Scientist: A glutamine on a helix of the HTH-type transcriptional repressor AseR touches all three binding loops of this nanobody.

The target sequence is: MQPVTFFKALSDPTRLKLIIEISAHDCICVCDLIEKLEQPQPTISRHLSHLRKAGLVTSERKGTWMWYAIAPDLPQWCAETISHIELKDV

The starting nanobody, numbered sequentially rather than by an antibody scheme, is: QWQLVESGGGLVQAGGSLRLSCTASGFSISEFNIGWYRQTAGNEREWVAFISVSGNALYADSVKGRFTISRDNAKNTVYLQMNSLKPEDTAVYYCAAYGGDDEDGSWGQGTPVTVSS

Backbone model:
Amino acid sequence: MQPVTFFKALSDPTRLKLIIEISAHDCICVCDLIEKLEQPQPTISRHLSHLRKAGLVTSERKGTWMWYAIAPDLPQWCAETISHIELKDV
Amino acid sequence: QWQLVESGGGLVQAGGSLRLSCTASGFSISEFNIGWYRQTAGNEREWVAFISVSGNALYADSVKGRFTISRDNAKNTVYLQMNSLKPEDTAVYYCAAYGGDDEDGSWGQGTPVTVSS
């Protein structure tokens, strides 16, 4: 993961909140992310697509809904960087 | 063929109330998250309210406390109760159904609402 790719992907308040929420779980459903961020599905799903295309998250269909997790191949420096960001500061 | 049909729009005085309906045909609304949006001429659609399959509701700040979204899966319908209407609520109201992690929904045709002062 090139640093520019990583920081560009997180250069948005919604994507920062999403990555923090996703990092706190093994996996989390789109419905729960919508509820936690209090934003409509088109907005949440667009930002999730940005994170997925940048390689920060992976998705899996479980029944009717999509579930998201931190990419298992995310470099440790990326994971550590995320861990230093607090939701209250976003 | 599946469709979403909005109804219940009309002309109302400021301070009045309307209830909009979003009825699905050809599919079960119970499997979808539903959003209400509104649009004025020359502008992009603005999000108004959202209800999940589990019944959790979200509202735009401009309508909180005045609008209530609810679902009745037995009638294959989602409602938007609009109270304390203001002239700035004048728009065409649309519902849309979302599954999976859809970015774009399946839309109805819209129902016009006019709030006169």
């Amino acid at each position: 993961m090139q640093p520019v790719t990583f920081f560009k992907a997180l250069s948005d308040p919604t994507r920062l909140k999403l990555i923090i929420e996703i990092s706190a779980h093994d996996c989390i459903c789109v419905c729960d992310l919508i509820e936690k961020l209090e934003q409509p599905q088109p907005t949440i799903s667009r930002h999730l697509s940005h994170l997925r295309k940048a390689g920060l998250v992976t998705s899996e269909r479980k029944g009717t809904w999509m579930w998201y997790a931190i990419a298992p191949d995310l470099p440790q420096w990326c994971a550590e960087t995320i861990s230093h960001i607090e939701l209250k500061d976003v | 063929q599946w469709q979403l049909v909005e109804s219940g729009g009309g002309l109302v005085q400021a301070g009045g109330s309307l209830r909009l309906s979003c009825t699905a045909s050809g599919f079960s609304i119970s499997e979808f998250n539903i959003g209400w949006y509104r649009q004025t001429a020359g502008n992009e659609r603005e999000w108004v309210a959202f209800i999940s399959v589990s019944g959790n509701a979200l509202y735009a700040d401009s309508v909180k406390g005045r609008f209530t979204i609810s679902r009745d899966n037995a009638k294959n319908t989602v409602y938007l109760q609009m109270n304390s209407l203001k002239p700035e609520d004048t728009a065409v109201y649309y519902c849309a159904a979302y599954g999976g992690d859809d970015e774009d929904g399946s839309w109805g045709q819209g129902t016009p609402v006019t709030v006169s002062s």

What surrounds that glutamine?

Colleague: Besides Gln41, the target offers hydrophobic Ile34, Pro42 and Trp65, acidic Asp32 and Glu35, and basic Arg46 and Arg52. All structures and outcomes here are computed, not measured. Each design adds one binder mutation to the incumbent, the best design so far.

Scientist: Does p.Gly99Ser send predicted binding up, down, or leave it flat?

Colleague: Up, so it is carried forward. Before and after, this CDR3 position hydrogen-bonds through its backbone to target Gln41, which leaves the gain unexplained. Serine may make the loop less floppy than glycine does.

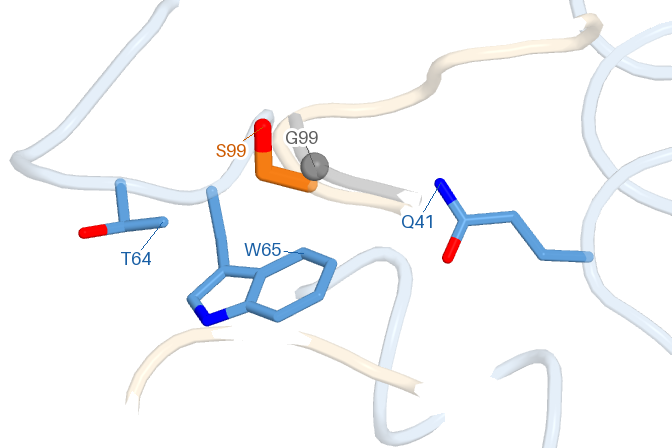
Binder p.Gly99Ser near target Gln41, Thr64 and Trp65, with the old residue gray, the new orange and the target's residues blue. Dashes in these pictures mark polar contacts in a single prediction; the text follows the consensus of the predictions, so the two can differ.

Scientist: How is modelled binding affected by p.Tyr98Ile?

Colleague: Very negatively. The CDR3 tyrosine rests against target Gln41 and Pro42, and with isoleucine the binder cannot be placed reliably. A shorter, branched side chain probably cannot replace the ring's broad face.

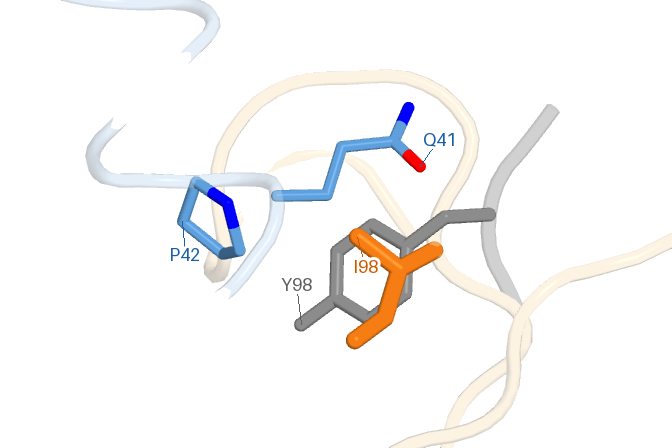
Binder p.Tyr98Ile, overlaid on the earlier pose, with target Gln41 and Pro42.

Scientist: Is p.Ser54Arg predicted to be affinity-enhancing, affinity-reducing or affinity-neutral?

Colleague: Affinity-enhancing, and it joins the incumbent. The CDR2 serine has no lasting contact, whereas arginine forms salt bridges with target Asp32 and Glu35. Its length and positive charge appear to suit that acidic helix.

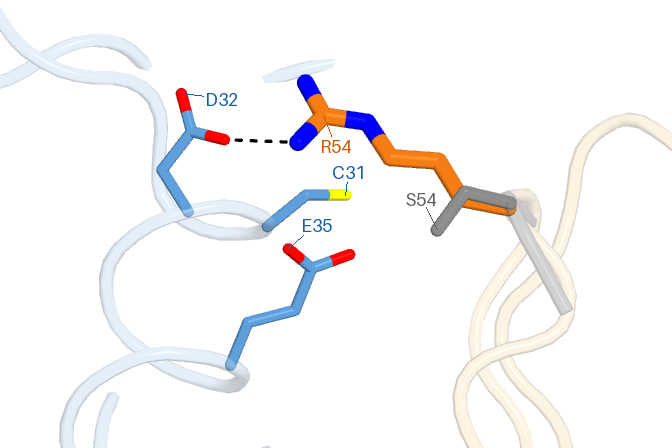
Binder p.Ser54Arg with target Cys31, Asp32 and Glu35.

Scientist: Is p.Glu103Asn expected to bind better, worse or the same as the incumbent?

Colleague: Worse. In CDR3, glutamate lies along target Ser45 and Arg46, while asparagine touches Pro42 instead. The shorter polar side chain may offer too little surface to hold the original packing.

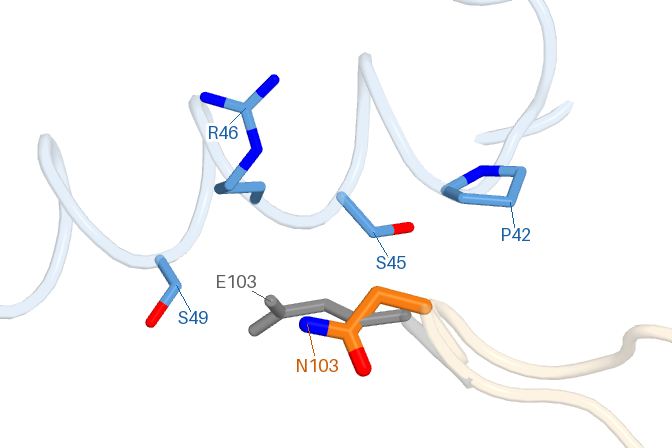
Binder p.Glu103Asn with target Pro42, Ser45 and Arg46.

Scientist: Could p.Phe50Lys boost predicted binding?

Colleague: No, it likely reduces it sharply. This CDR2 phenylalanine covers target Ile34, Pro40 and Gln41, and the lysine design has no trustworthy bound arrangement. Losing the ring and putting a charge against a largely nonpolar patch are both plausible costs.

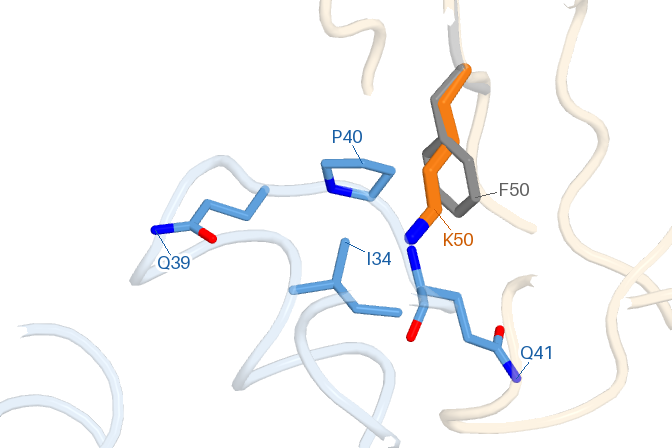
Binder p.Phe50Lys, overlaid on the earlier pose, with target Ile34, Pro40 and Gln41.

Scientist: Up, down or flat: where does p.Asn56Trp take computed binding?

Colleague: Essentially flat, so asparagine stays. In the incumbent, this CDR2 residue only grazes target Glu35, while tryptophan spreads over Ile34, Glu35 and Glu38. Perhaps shielding those acids from water offsets the added packing.

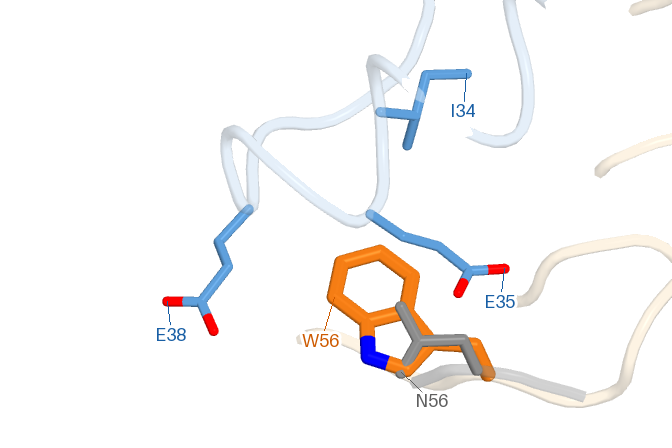
Binder p.Asn56Trp with target Ile34, Glu35 and Glu38.

Scientist: How does p.Leu58Asn affect predicted affinity?

Colleague: Negatively, by a wide margin. The CDR2 leucine leans on target loop residues Glu38 and Gln39, and asparagine keeps only Glu38. That seems a small change for such a drop, so leucine's hydrophobic bulk may also matter.

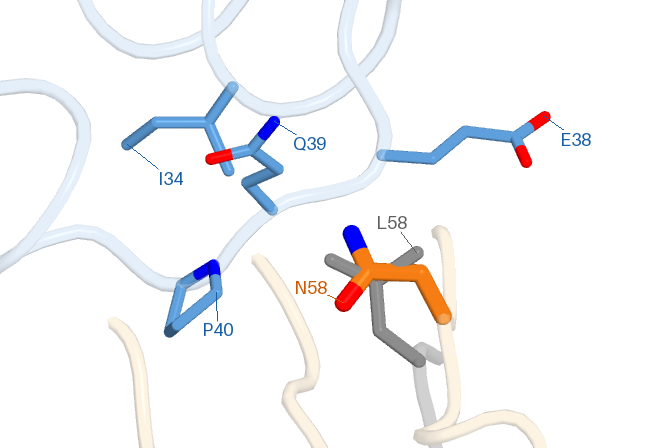
Binder p.Leu58Asn with target Ile34, Glu38 and Gln39.

Scientist: How would you categorise p.Asn33Arg?

Colleague: Strongly affinity-reducing, by prediction. The CDR1 asparagine hydrogen-bonds to target Gln41 and sits against Trp65. With arginine, no dependable complex emerges, possibly because a long, charged side chain cannot fit the same space.

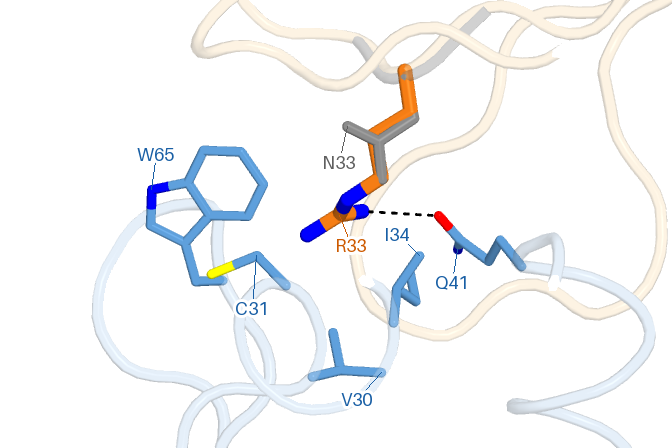
Binder p.Asn33Arg with target Ile34, Gln41 and Trp65.

Scientist: Is modelled binding better, worse or the same with p.Arg54Val?

Colleague: Worse, so arginine remains. The salt bridges to target Asp32 and Glu35 disappear, and valine finds no stable partner. Like the original serine, it presumably lacks both reach and charge.

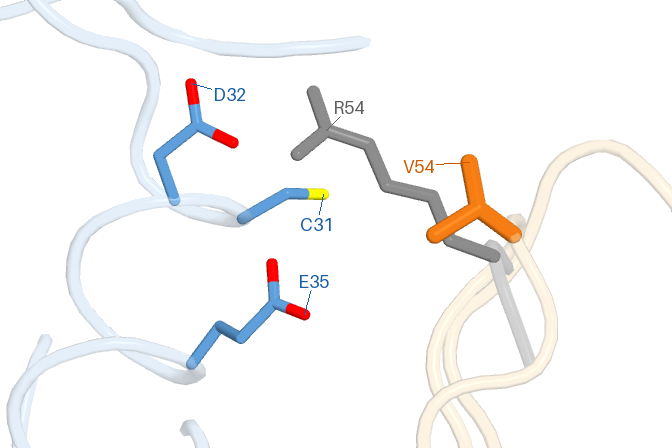
Binder p.Arg54Val with target Cys31, Asp32 and Glu35.

Scientist: Could p.Asp101Val strengthen binding?

Colleague: No, it is predicted to weaken it greatly. This CDR3 aspartate forms a salt bridge with target Arg52, hydrogen-bonds to Tyr68, packs against Met66 and Tyr68, and bonds through its backbone to Ser45. Valine touches just target Arg61 and Met66.

The loop also settles differently. Binder Asp102 loses its backbone bonds to target Gln41 and Ser45, binder Glu103 trades packing on target Arg46 for a salt bridge with Arg52, and binder Gly100 gains a backbone bond to target Met66. The new contacts apparently fail to compensate.

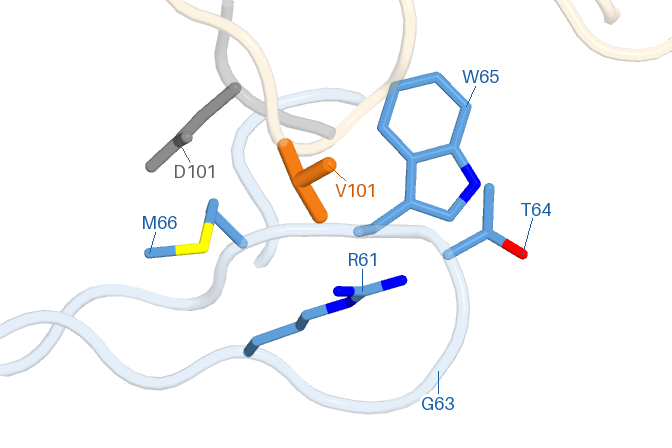
Binder p.Asp101Val, with the old binder overlaid on the new pose, near target Arg61, Trp65 and Met66.

Scientist: With p.Asp101Gln, is predicted binding up, down or flat?

Colleague: Far down. Glutamine retains only the contact with target Met66, and binder Asp102 loses its backbone bond to target Ser45. Polarity alone seems insufficient, which suggests that aspartate's short reach, its charge or both are needed.

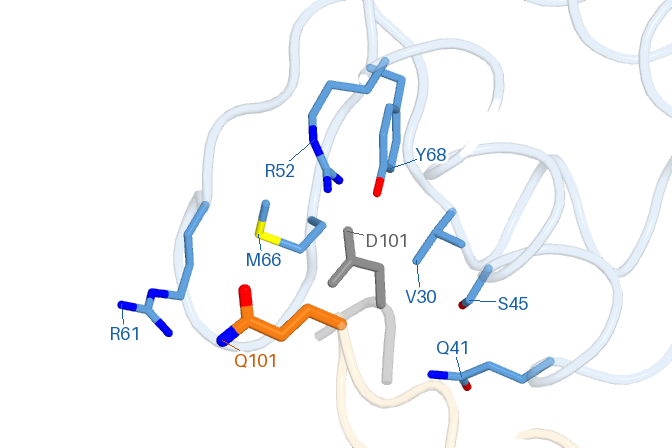
Binder p.Asp101Gln with target Ser45, Arg52, Met66 and Tyr68.

Scientist: How is computed binding affected by p.Ser52Thr?

Colleague: Positively, making this the incumbent. The CDR2 serine has no persistent contact, but threonine hydrogen-bonds to target Glu35 and nestles against it. The extra methyl group may orient the hydroxyl while adding surface. The gain comes despite binder Asp102 losing its backbone bond to target Ser45.

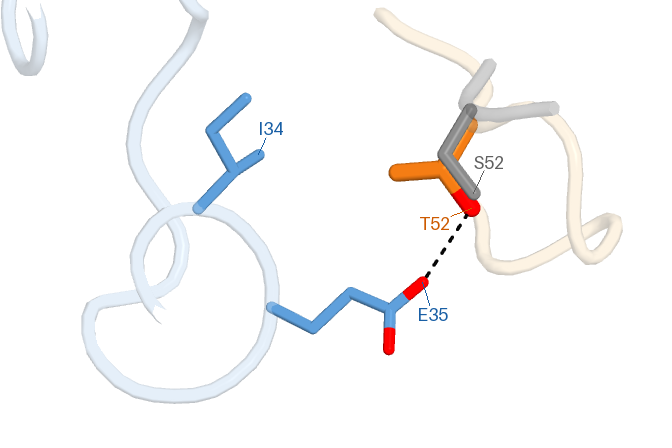
Binder p.Ser52Thr with target Ile34 and Glu35.

Scientist: Does p.Glu103Ile count as enhancing, reducing or neutral for predicted affinity?

Colleague: Roughly neutral, so glutamate is kept. Isoleucine lies against the same target residues, Ser45 and Arg46. That suggests glutamate contributes through its carbon chain more than its charge.

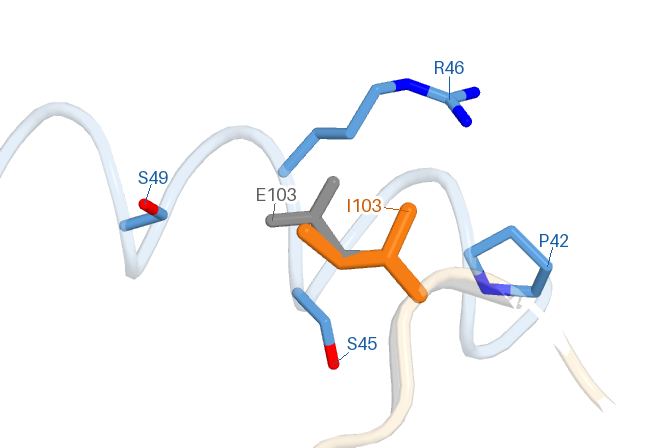
Binder p.Glu103Ile with target Ser45, Arg46 and Ser49.

Scientist: Should p.Tyr98Glu bind better, worse or the same as the incumbent?

Colleague: Much worse, in the prediction. Tyrosine's packing against target Gln41 and Pro42 gives way to an uncertain placement of the binder. Since neither hydrophobic isoleucine nor charged glutamate substitutes, the aromatic ring probably matters.

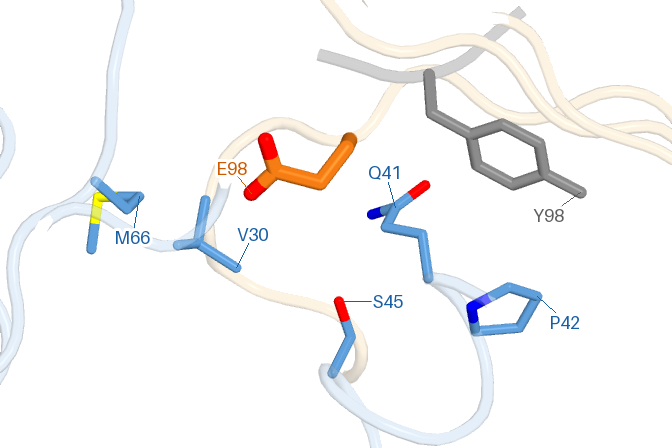
Binder p.Tyr98Glu with target Gln41, Pro42 and Ser45.

Scientist: Could p.Asp101Pro raise modelled affinity?

Colleague: No, it likely lowers it steeply. In this incumbent, aspartate lacks the salt bridge but still bonds to target Ser45 and Tyr68. Proline keeps only the Met66 contact, and the backbone bond to target Gln41 passes from binder Ser99 to Gly100. Proline has neither a backbone amide hydrogen nor a polar side chain, which may explain the lost bonds.

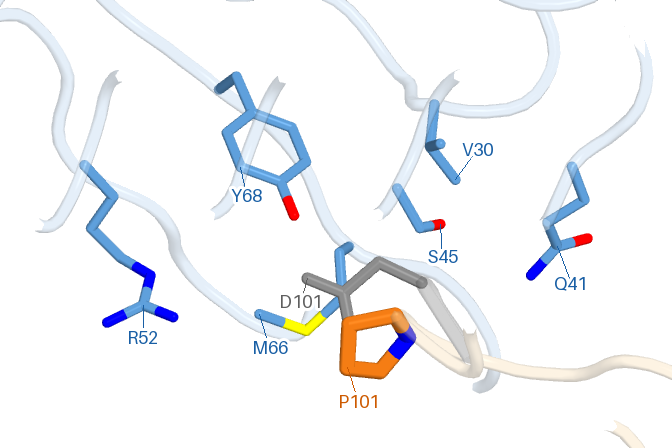
Binder p.Asp101Pro with target Gln41, Ser45, Met66 and Tyr68.

Scientist: Does expected binding go up, go down or stay flat with p.Glu103Gln?

Colleague: It stays about flat, and the incumbent stands. Glutamine matches glutamate's length and preserves its packing against target Ser45 and Arg46, again implying that the charge is dispensable.

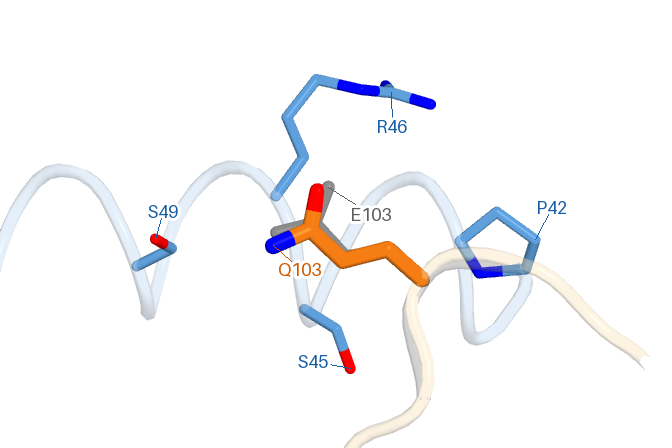
Binder p.Glu103Gln with target Pro42, Ser45 and Arg46.

Scientist: Which design comes out best overall?

Colleague: The one combining p.Ser52Thr, p.Ser54Arg and p.Gly99Ser. It is predicted to bind far better than the start, with a confidently modelled interface.

Its sequence is: QWQLVESGGGLVQAGGSLRLSCTASGFSISEFNIGWYRQTAGNEREWVAFITVRGNALYADSVKGRFTISRDNAKNTVYLQMNSLKPEDTAVYYCAAYSGDDEDGSWGQGTPVTVSS

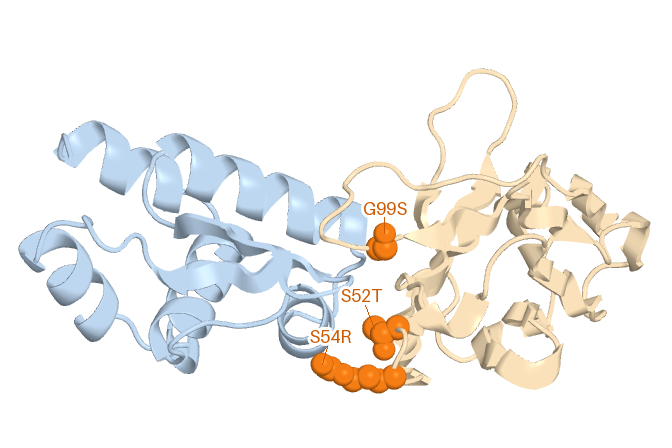
The final complex, with the target pale blue, the binder pale orange and side chains that differ from the start as orange spheres.

Scientist: So what does this target want from a binder?

Colleague: The predictions favor surrounding target Gln41 with a small hydrogen-bonding residue, binder Asn33, and the aromatic rings of binder Phe50 and Tyr98. Hydrophobic binder Leu58 covers the neighboring target loop, while binder Asp101 supplies a short acid beside target Tyr68. The target's acidic helix favors a long cation at binder position 54 and threonine at 52. Elsewhere in the binder, serine outranks glycine at 99, and 103 seems to need enough carbon surface to pack against target Ser45 and Arg46, charged or not.

They disfavor trading either ring for the nonaromatic residues tried, putting arginine at binder position 33 or asparagine at 58 or 103, shortening Arg54, and replacing Asp101 with valine, glutamine or proline. Extra bulk at binder position 56 adds contact without a predicted benefit.